Interviewer: The target is molybdopterin adenylyltransferase from Clostridium: MVRVGILVIAKSKEEFMLKEDVHRLKVVKRYLENDGHEIVINKMITRNQKRIEEEMIEMSDVHKVDLILTIGGVDFKQGDVVPEATKNIIHREANCLMQGIVCFCLQISKKSMLNRGVAGIRNNTLIVNFPEDSKLLIFILDFALETILQGIKMIKSNNL

The starting minibinder is: DSDYFERVYQALQQLSVADAERALADYRRAVESDGSPSQEERNLLNVMPVMVRIVRKEAARAAN

Computed backbone of the complex, before any changes:
């Protein structure tokens, strides 16, 4: 069991309760809870880089979650700043994990070539950027979660 | 594209686990016997095991 923070990047500046944003959160939350993990904190926020950084730092440094999953904000659109926010606050890159996820996604959609997501480690927290396409999320989780959990286990072993 | 793969996944969700596994095995056989399968056919063959595994997990949870 791991402790998870979920950060959904809203598609709209005006309202956080858009049906699509709520759906993306529900898909990921349900999958993780069914796999026996605890969702310690989940938030939907706007496309503001400073706010995204602050939320990830709070999840990592205050709530001390094992895993942060971000959803959306990783493509070529104006305001897709999650990769930059993530790079600014991680201490170690986990590039091959992200490459594996994108390679898998590419088999489903060529649009995955436009993914700029990153993965990295801040203190004892693994952070992984997921794309916004809700149709990919469950497949990514089933494909990658076991490997993500092994990475978290390695991080925890460094503290023992 | 992702819409096509989701429709395949939704179809598999309507099957028993045994039928979903059989559908995967049949699809694999068809693609592997094709002298020149398309990239999309190969990609679906790589992703279908993920779909079937999710179906299996869902069925196991429903049984509990």
């Amino acid at each position: 069991m791991v402790r998870v923070g979920i950060l959904v990047i809203a598609k709209s500046k005006e309202e956080f309760m858009l049906k699509e944003d709520v759906h993306r959160l529900k898909v990921v939350k349900r999958y993780l809870e069914n796999d026996g993990h605890e969702i310690v904190i989940n938030k939907m926020i706007t496309r503001n880089q400073k706010r995204i950084e602050e939320e990830m730092i709070e999840m990592s440094d205050v709530h001390k979650v094992d895993l942060i999953l971000t959803i959306g904000g990783v493509d070529f659109k104006q305001g897709d700043v999650v990769p930059e926010a993530t790079k600014n606050i991680i201490h170690r890159e986990a590039n091959c994990l992200m490459q594996g996820i994108v390679c898998f996604c590419l088999q489903i959609s060529k649009k995955s070539m436009l993914n700029r997501g990153v993965a990295g480690i801040r203190n004892n927290t693994l952070i992984v950027n997921f794309p916004e396409d809700s149709k990919l999320l469950i497949f990514i989780l089933d494909f990658a979660l076991e490997t993500i959990l092994q990475g978290i286990k390695m991080i925890k072993s460094n503290n023992l | 594209d992702s819409d096509y793969f989701e429709r395949v996944y939704q179809a598999l969700q309507q099957l028993s686990v045994a039928d979903a596994e059989r559908a995967l095995a049949d699809y694999r056989r068809a693609v592997e016997s094709d002298g020149s399968p398309s990239q999309e056919e190969r990609n679906l063959l790589n992703v279908m095991p993920v779909m079937v595994r999710i179906v299996r997990k869902e069925a196991a949870r429903a049984a509990n």

All structures and binding outcomes here are computational predictions, not experimental measurements.

Is the binder replacement pair Phe5→Arg/Tyr9→Leu likely to hurt the interaction?

Designer: Yes, it is predicted to hurt badly. In the starting binder's first helix, Phe5 rests against target Ile108 and Tyr9 against target Phe139. This candidate cannot be placed reliably on the target. A charge beside Ile108 may be unwelcome, but both residues change together.

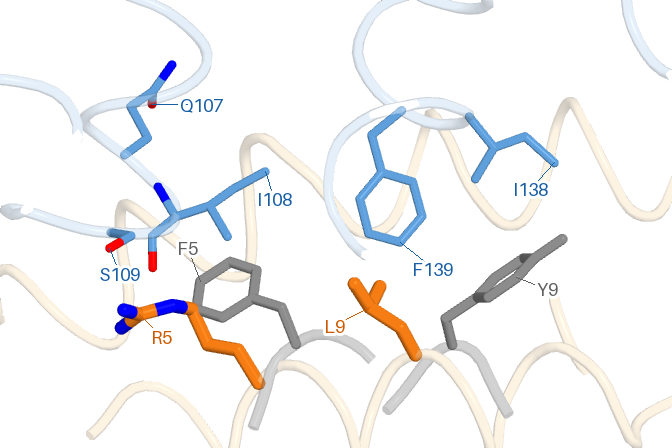
Phe5→Arg/Tyr9→Leu overlaid on the earlier pose near target Ile108 and Phe139, with old side chains gray, new ones orange and target residues blue. In every panel, a dashed line is a polar contact in that particular model; the text follows the consensus of the predictions, so the two can differ.

Interviewer: Would Ser2→Glu/Asp3→Glu hurt the binder's grip?

Designer: No, predicted binding holds steady. The binder gives up Ser2's hydrogen bond to target Asp133 and Asp3's salt bridge to target Lys135. Glu2 instead hydrogen-bonds to target Ser109 and pairs with Lys111, though near the like-charged Asp133. The trades seem to cancel, and the start remains the running best.

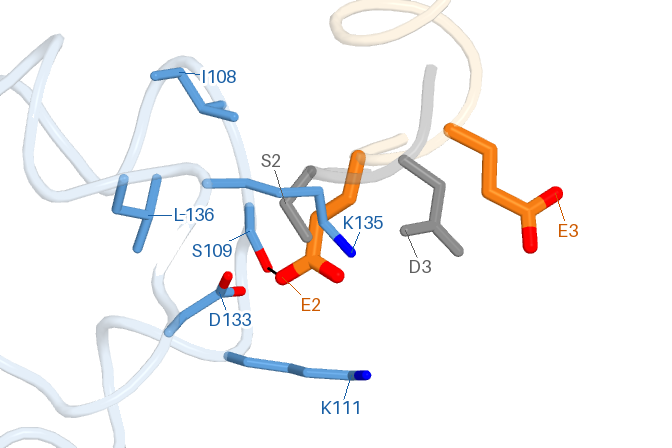
Ser2→Glu/Asp3→Glu near target Ser109, Lys111, Asp133 and Lys135.

Interviewer: Would Tyr9→Leu alone be a gain or a loss?

Designer: A predicted gain. Leucine keeps the contact with target Phe139, which binder Phe5 now reaches too, and binder Asp3 settles against target Lys135. The smaller side chain may let its neighbors fit closer in this setting. Leu9 is carried forward, and Arg5 becomes the likelier cause of the first candidate's loss.

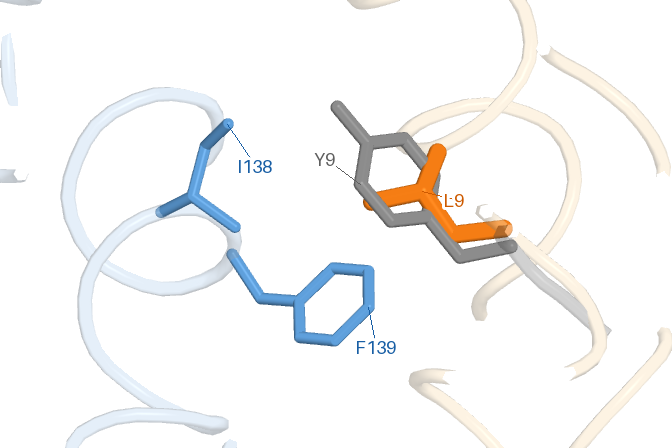
Tyr9→Leu beside target Ile138 and Phe139.

Interviewer: Were the binder to carry Asp1→Gly/Ser2→Glu, how would it fare?

Designer: Far worse than the running best, by prediction. Asp1 only grazes the target, and glycine makes no lasting contact. Position 2 loses its hydrogen bond to target Asp133, and binder Asp3 its salt bridge to Lys135. This time Glu2 merely brushes target Lys111 and Lys135, apparently too little compensation.

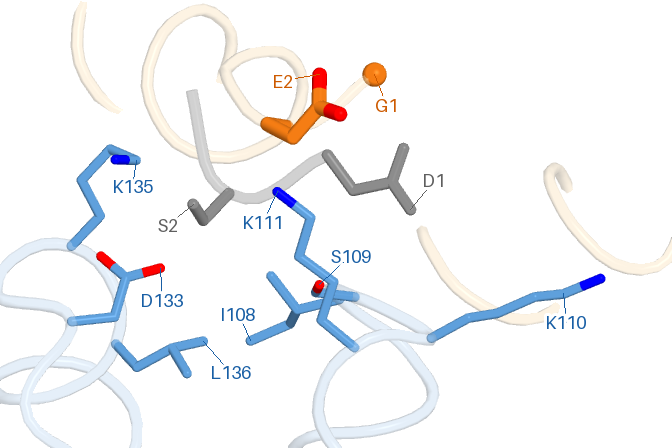
Asp1→Gly/Ser2→Glu near target Ile108, Lys111, Asp133 and Lys135.

Interviewer: How would you tag Val50→Lys/Ile54→Val: better, worse or tie?

Designer: Worse in the prediction, by a wide margin, with no dependable bound arrangement. From the binder's third helix, Val50 meets target Phe104, Phe139 and Asp142, while Ile54 meets Ile138, Phe139 and Asp142. Burying a charge among those rings could be costly, as could shortening residue 54.

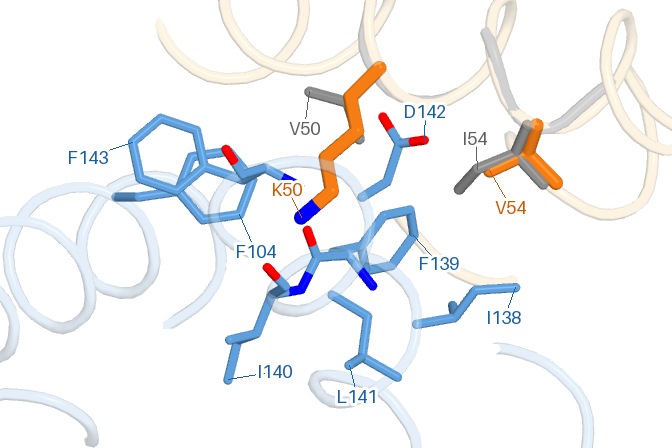
Val50→Lys/Ile54→Val overlaid on the earlier pose near target Phe104, Ile138, Phe139 and Asp142.

Interviewer: Would Phe5→Tyr bind more weakly than the running best, or more strongly?

Designer: More weakly, the prediction says. The ring still touches target Ile108 and Phe139 and adds a hydrogen bond to the backbone of Gln107. Perhaps that bond doesn't repay the cost of stripping water from the hydroxyl.

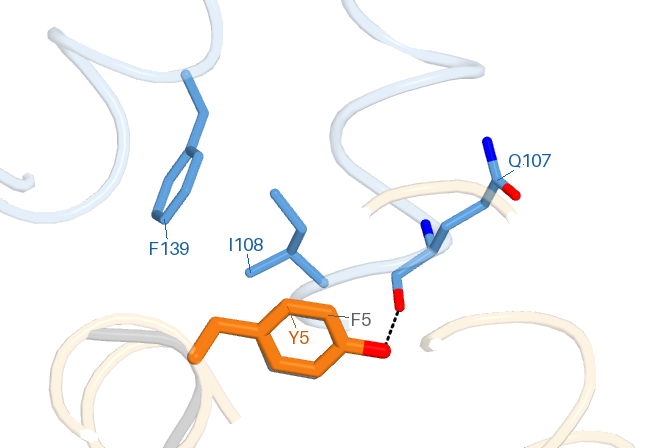
Phe5→Tyr beside target Gln107, Ile108 and Phe139.

Interviewer: Is Val8→Thr likely to hurt the interaction?

Designer: Yes, it is expected to. Neither residue makes steady contact with the target, so the interface doesn't explain it. The more polar threonine might support the binder's first helix less well.

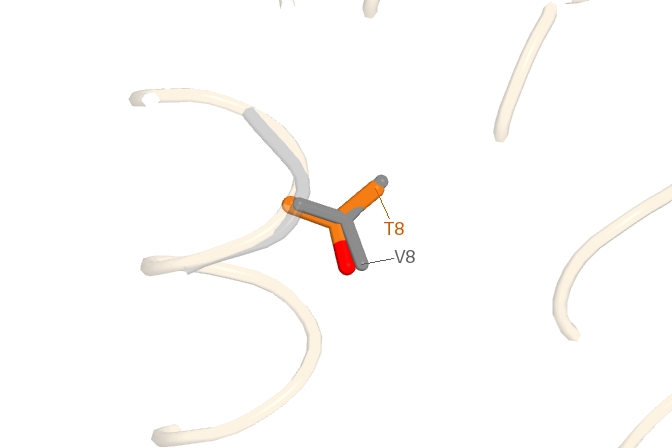
Val8→Thr, with no target residue near enough to be drawn.

Interviewer: Would Val50→Ala hurt the binder's grip?

Designer: Yes, predicted binding weakens sharply, and the binder's placement becomes uncertain. Alanine lacks the branches that valine sets against target Phe104, Phe139 and Asp142, so it probably leaves a gap in the middle of the interface.

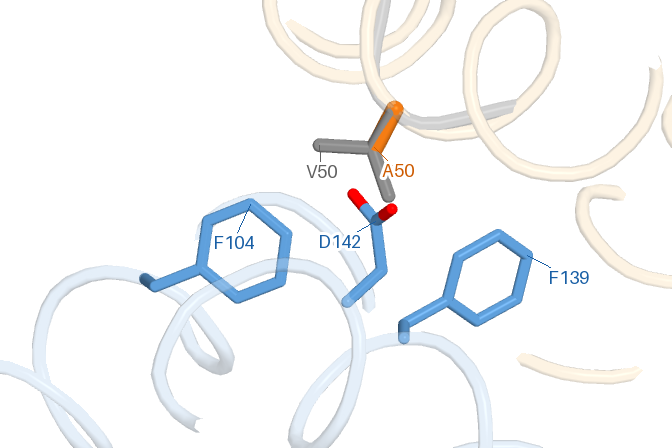
Val50→Ala beside target Phe104, Phe139 and Asp142.

Interviewer: Would Met51→Ile be a gain or a loss?

Designer: A large predicted loss. Met51, in the third helix, touches target Phe139, and with isoleucine no convincing complex emerges. Both are hydrophobic, which suggests shape matters: methionine's long, flexible chain may fit where a branched one cannot.

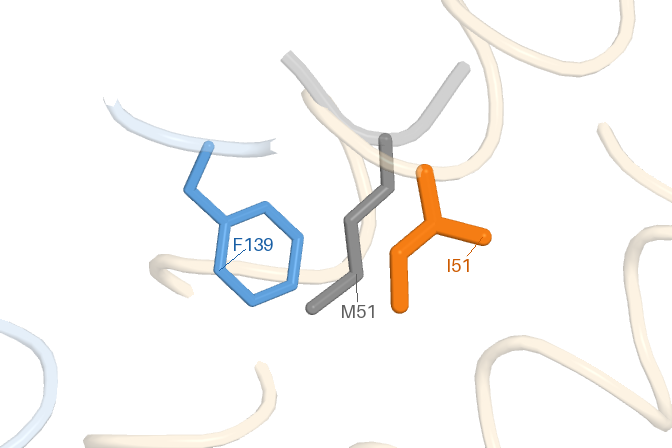
Met51→Ile beside target Phe139.

Interviewer: How would a candidate with Glu6→Arg/Leu9→Tyr fare?

Designer: It is predicted to be much worse than the running best. Glu6 lies against target Lys135 and Leu9 against Phe139, but this candidate finds no reliable position. Arginine may repel that lysine, although the pair also undoes the earlier gain at position 9.

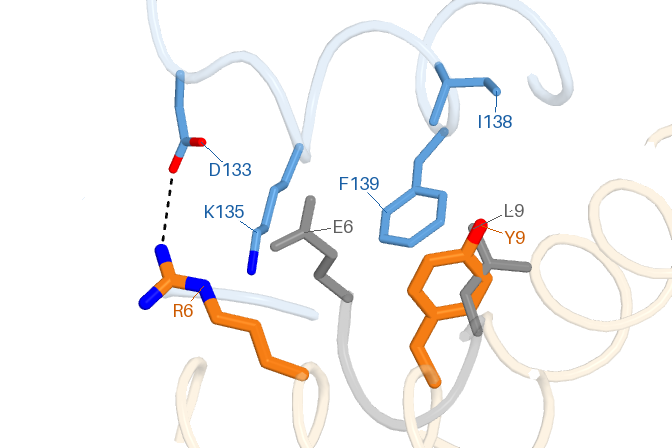
Glu6→Arg/Leu9→Tyr near target Lys135, Ile138 and Phe139.

Interviewer: Better, worse or tie for Ile54→Ala?

Designer: Far worse, as computed. Isoleucine spans target Ile138, Phe139 and Asp142. A lone methyl group probably cannot cover that surface, and the bound arrangement is no longer well defined.

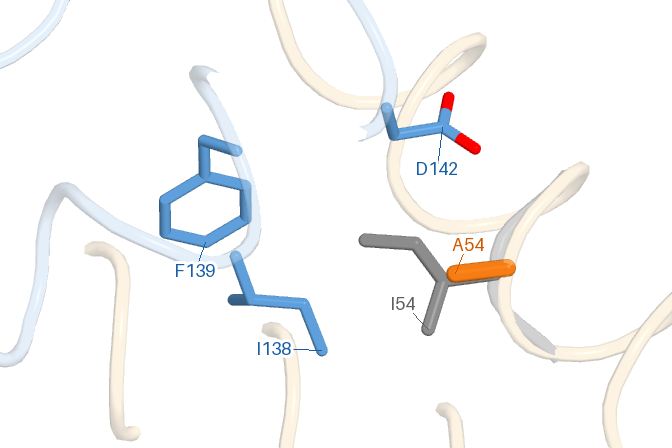
Ile54→Ala overlaid on the earlier pose near target Ile138, Phe139 and Asp142.

Interviewer: Would Leu9→Phe bind more weakly or more strongly?

Designer: Probably neither; the predictions are roughly equal. Phenylalanine keeps the contact with target Phe139, while binder Phe5 loses its own. The larger ring may make up for its neighbor. The running best keeps Leu9.

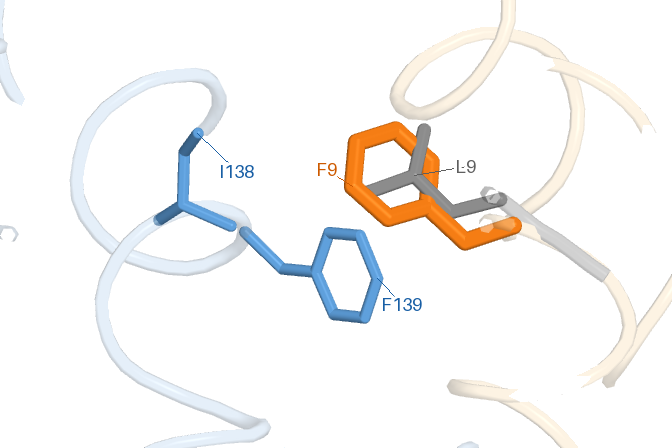
Leu9→Phe beside target Ile138 and Phe139.

Interviewer: Is Glu6→Trp/Glu41→Gln likely to hurt the interaction?

Designer: No, it is predicted to help. Where Glu6 touches only target Lys135, tryptophan also reaches Arg24 and Ile138. Its broad ring suits the long hydrocarbon stems of arginine and lysine. Binder Ser2 and Lys57 gain packing against target Leu136 and Tyr31 respectively, though binder Ile54 leaves Phe139 and binder Arg61 nears the like-charged target Arg30.

Residue 41, in the third helix, has no steady target contact either way. Trp6 offers a plausible explanation, but the replacements aren't separated. Both are carried forward.

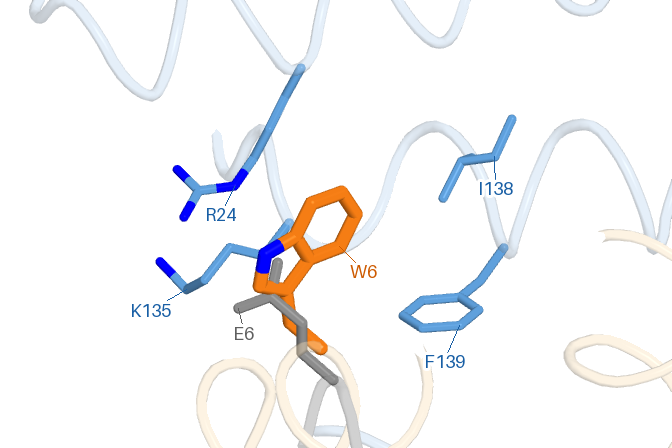
Glu6→Trp near target Arg24, Lys135, Ile138 and Phe139.

Interviewer: Would Ser2→His hurt the binder's grip?

Designer: Yes, modelled binding falls steeply. Histidine keeps a hydrogen bond to target Asp133, adds one to Ser109 and touches Ile108. However, serine's packing against target Lys135 and Leu136 disappears, and binder Trp6 loses target Arg24. The bulkier residue may shift the first helix at a cost the new contacts can't cover.

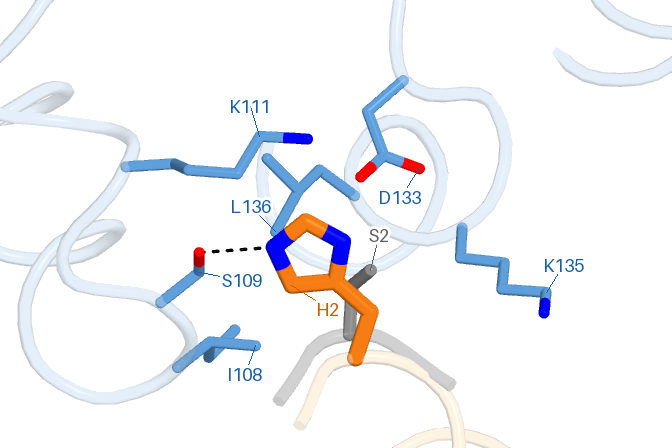
Ser2→His near target Ile108, Ser109, Asp133, Lys135 and Leu136.

Interviewer: Would Leu9→Tyr alone be a gain or a loss?

Designer: A computed gain. Tyrosine touches target Phe139 as leucine does, and binder Ile54 regains that ring while Phe5 loses it. Binder Ser2 also leaves target Leu136, and Trp6 leaves Ile138. These trades don't clearly explain the result. Since leucine is preferred in the starting sequence, the choice here seems to depend on the other replacements, plausibly nearby Trp6. Tyr9 returns to the running best.

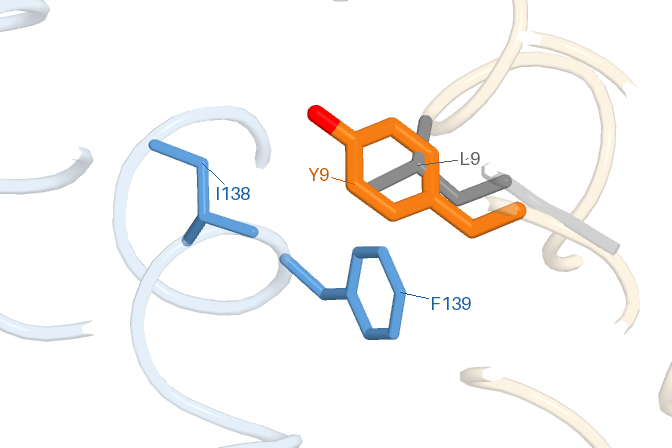
Leu9→Tyr beside target Ile138 and Phe139.

Interviewer: Were the binder to carry Ser2→Gln/Ile54→Glu, how would it fare?

Designer: It is expected to fare far worse, with no trustworthy placement. Glutamate puts a negative charge where isoleucine meets target Ile138, Phe139 and the acidic Asp142. Glutamine might also disturb serine's hydrogen bond to target Asp133, so either could contribute.

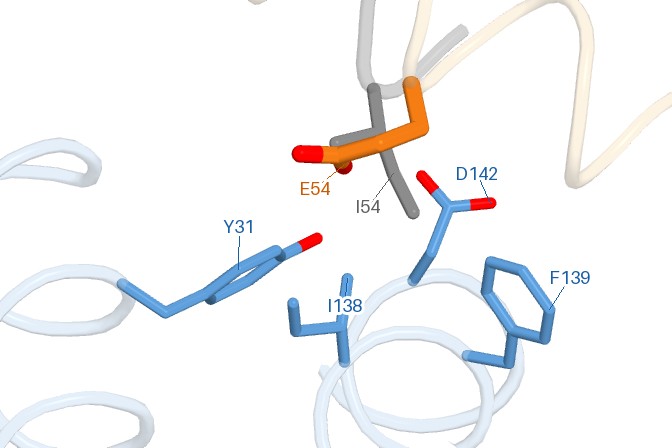
Ile54→Glu near target Tyr31, Ile138, Phe139 and Asp142.

Interviewer: And your tag for Asp1→Leu/Ile54→Tyr?

Designer: Much worse, by prediction. In the running best, Asp1 shares a backbone hydrogen bond with target Ile108, which leucine could in principle keep. Tyrosine may be too bulky for Ile54's place against target Ile138 and Phe139. With paired replacements and no clear bound structure, that remains an inference.

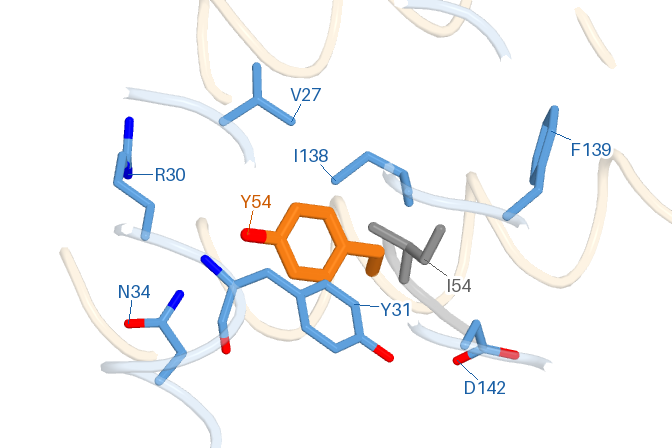
Ile54→Tyr near target Tyr31, Ile138, Phe139 and Asp142.

Interviewer: Would Trp6→Phe/Asn43→Gln bind more weakly or more strongly?

Designer: More weakly, as modelled. Trp6 now lies against target Arg24, Lys135 and Phe139, and the smaller ring loses Arg24. In the third helix, Gln43 still touches target Gln107 but lacks asparagine's hydrogen bond to its backbone. Either loss could matter, and neither replacement is kept.

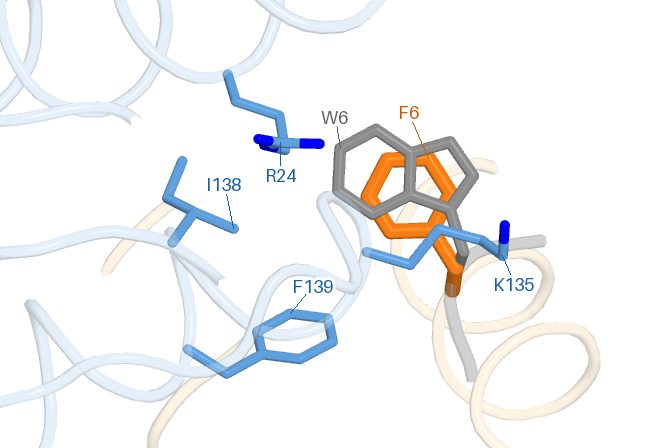
Trp6→Phe near target Arg24, Lys135, Ile138 and Phe139.

Interviewer: Which design is best overall?

Designer: The starting binder with Glu6→Trp/Glu41→Gln, position 9 having returned to tyrosine. It is predicted to bind far better than the start, with a confidently modelled interface. Its sequence is: DSDYFWRVYQALQQLSVADAERALADYRRAVESDGSPSQEQRNLLNVMPVMVRIVRKEAARAAN

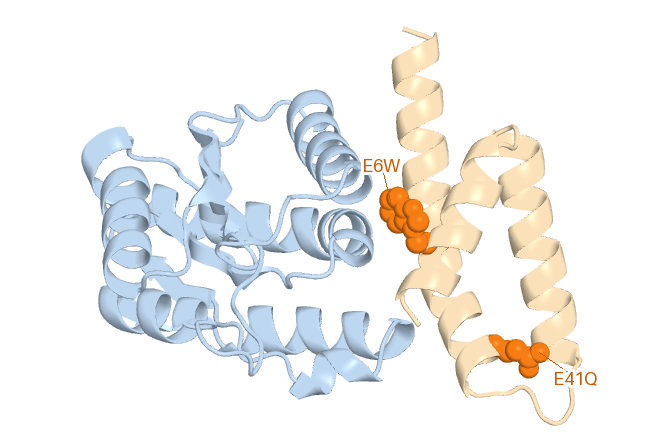
The final complex, with the target pale blue, the binder pale orange and the side chains that differ from the start as orange spheres.

Interviewer: What does this target want from a binder?

Designer: The predictions favor closely fitted hydrophobic side chains over target Phe104, Ile108, Ile138 and Phe139, supplied by binder Phe5, Val47, Val50, Met51 and Ile54. They also favor designs with tryptophan at position 6, reaching target Arg24 and Lys135. Position 9 accepts leucine or an aromatic ring, with tyrosine preferred to leucine in the Trp6 design.

Around that core, the favored binder keeps a small Ser2 bonded to target Asp133, Asp3 paired with target Lys135, Asn43 and Asn46 bonded to target Gln107, and Arg53 and Lys57 paired with target Asp142, though several of these are never varied.

The predictions argue against shrinking binder positions 50 or 54, branching at 51, and adding polarity at 5 or 8. Candidates with charge at 50 or 54, tyrosine at 54 or arginine at 6 also fare poorly, although each carries a second replacement. Larger residues at position 2 at best break even, and an added hydrogen bond is no guarantee of better predicted binding.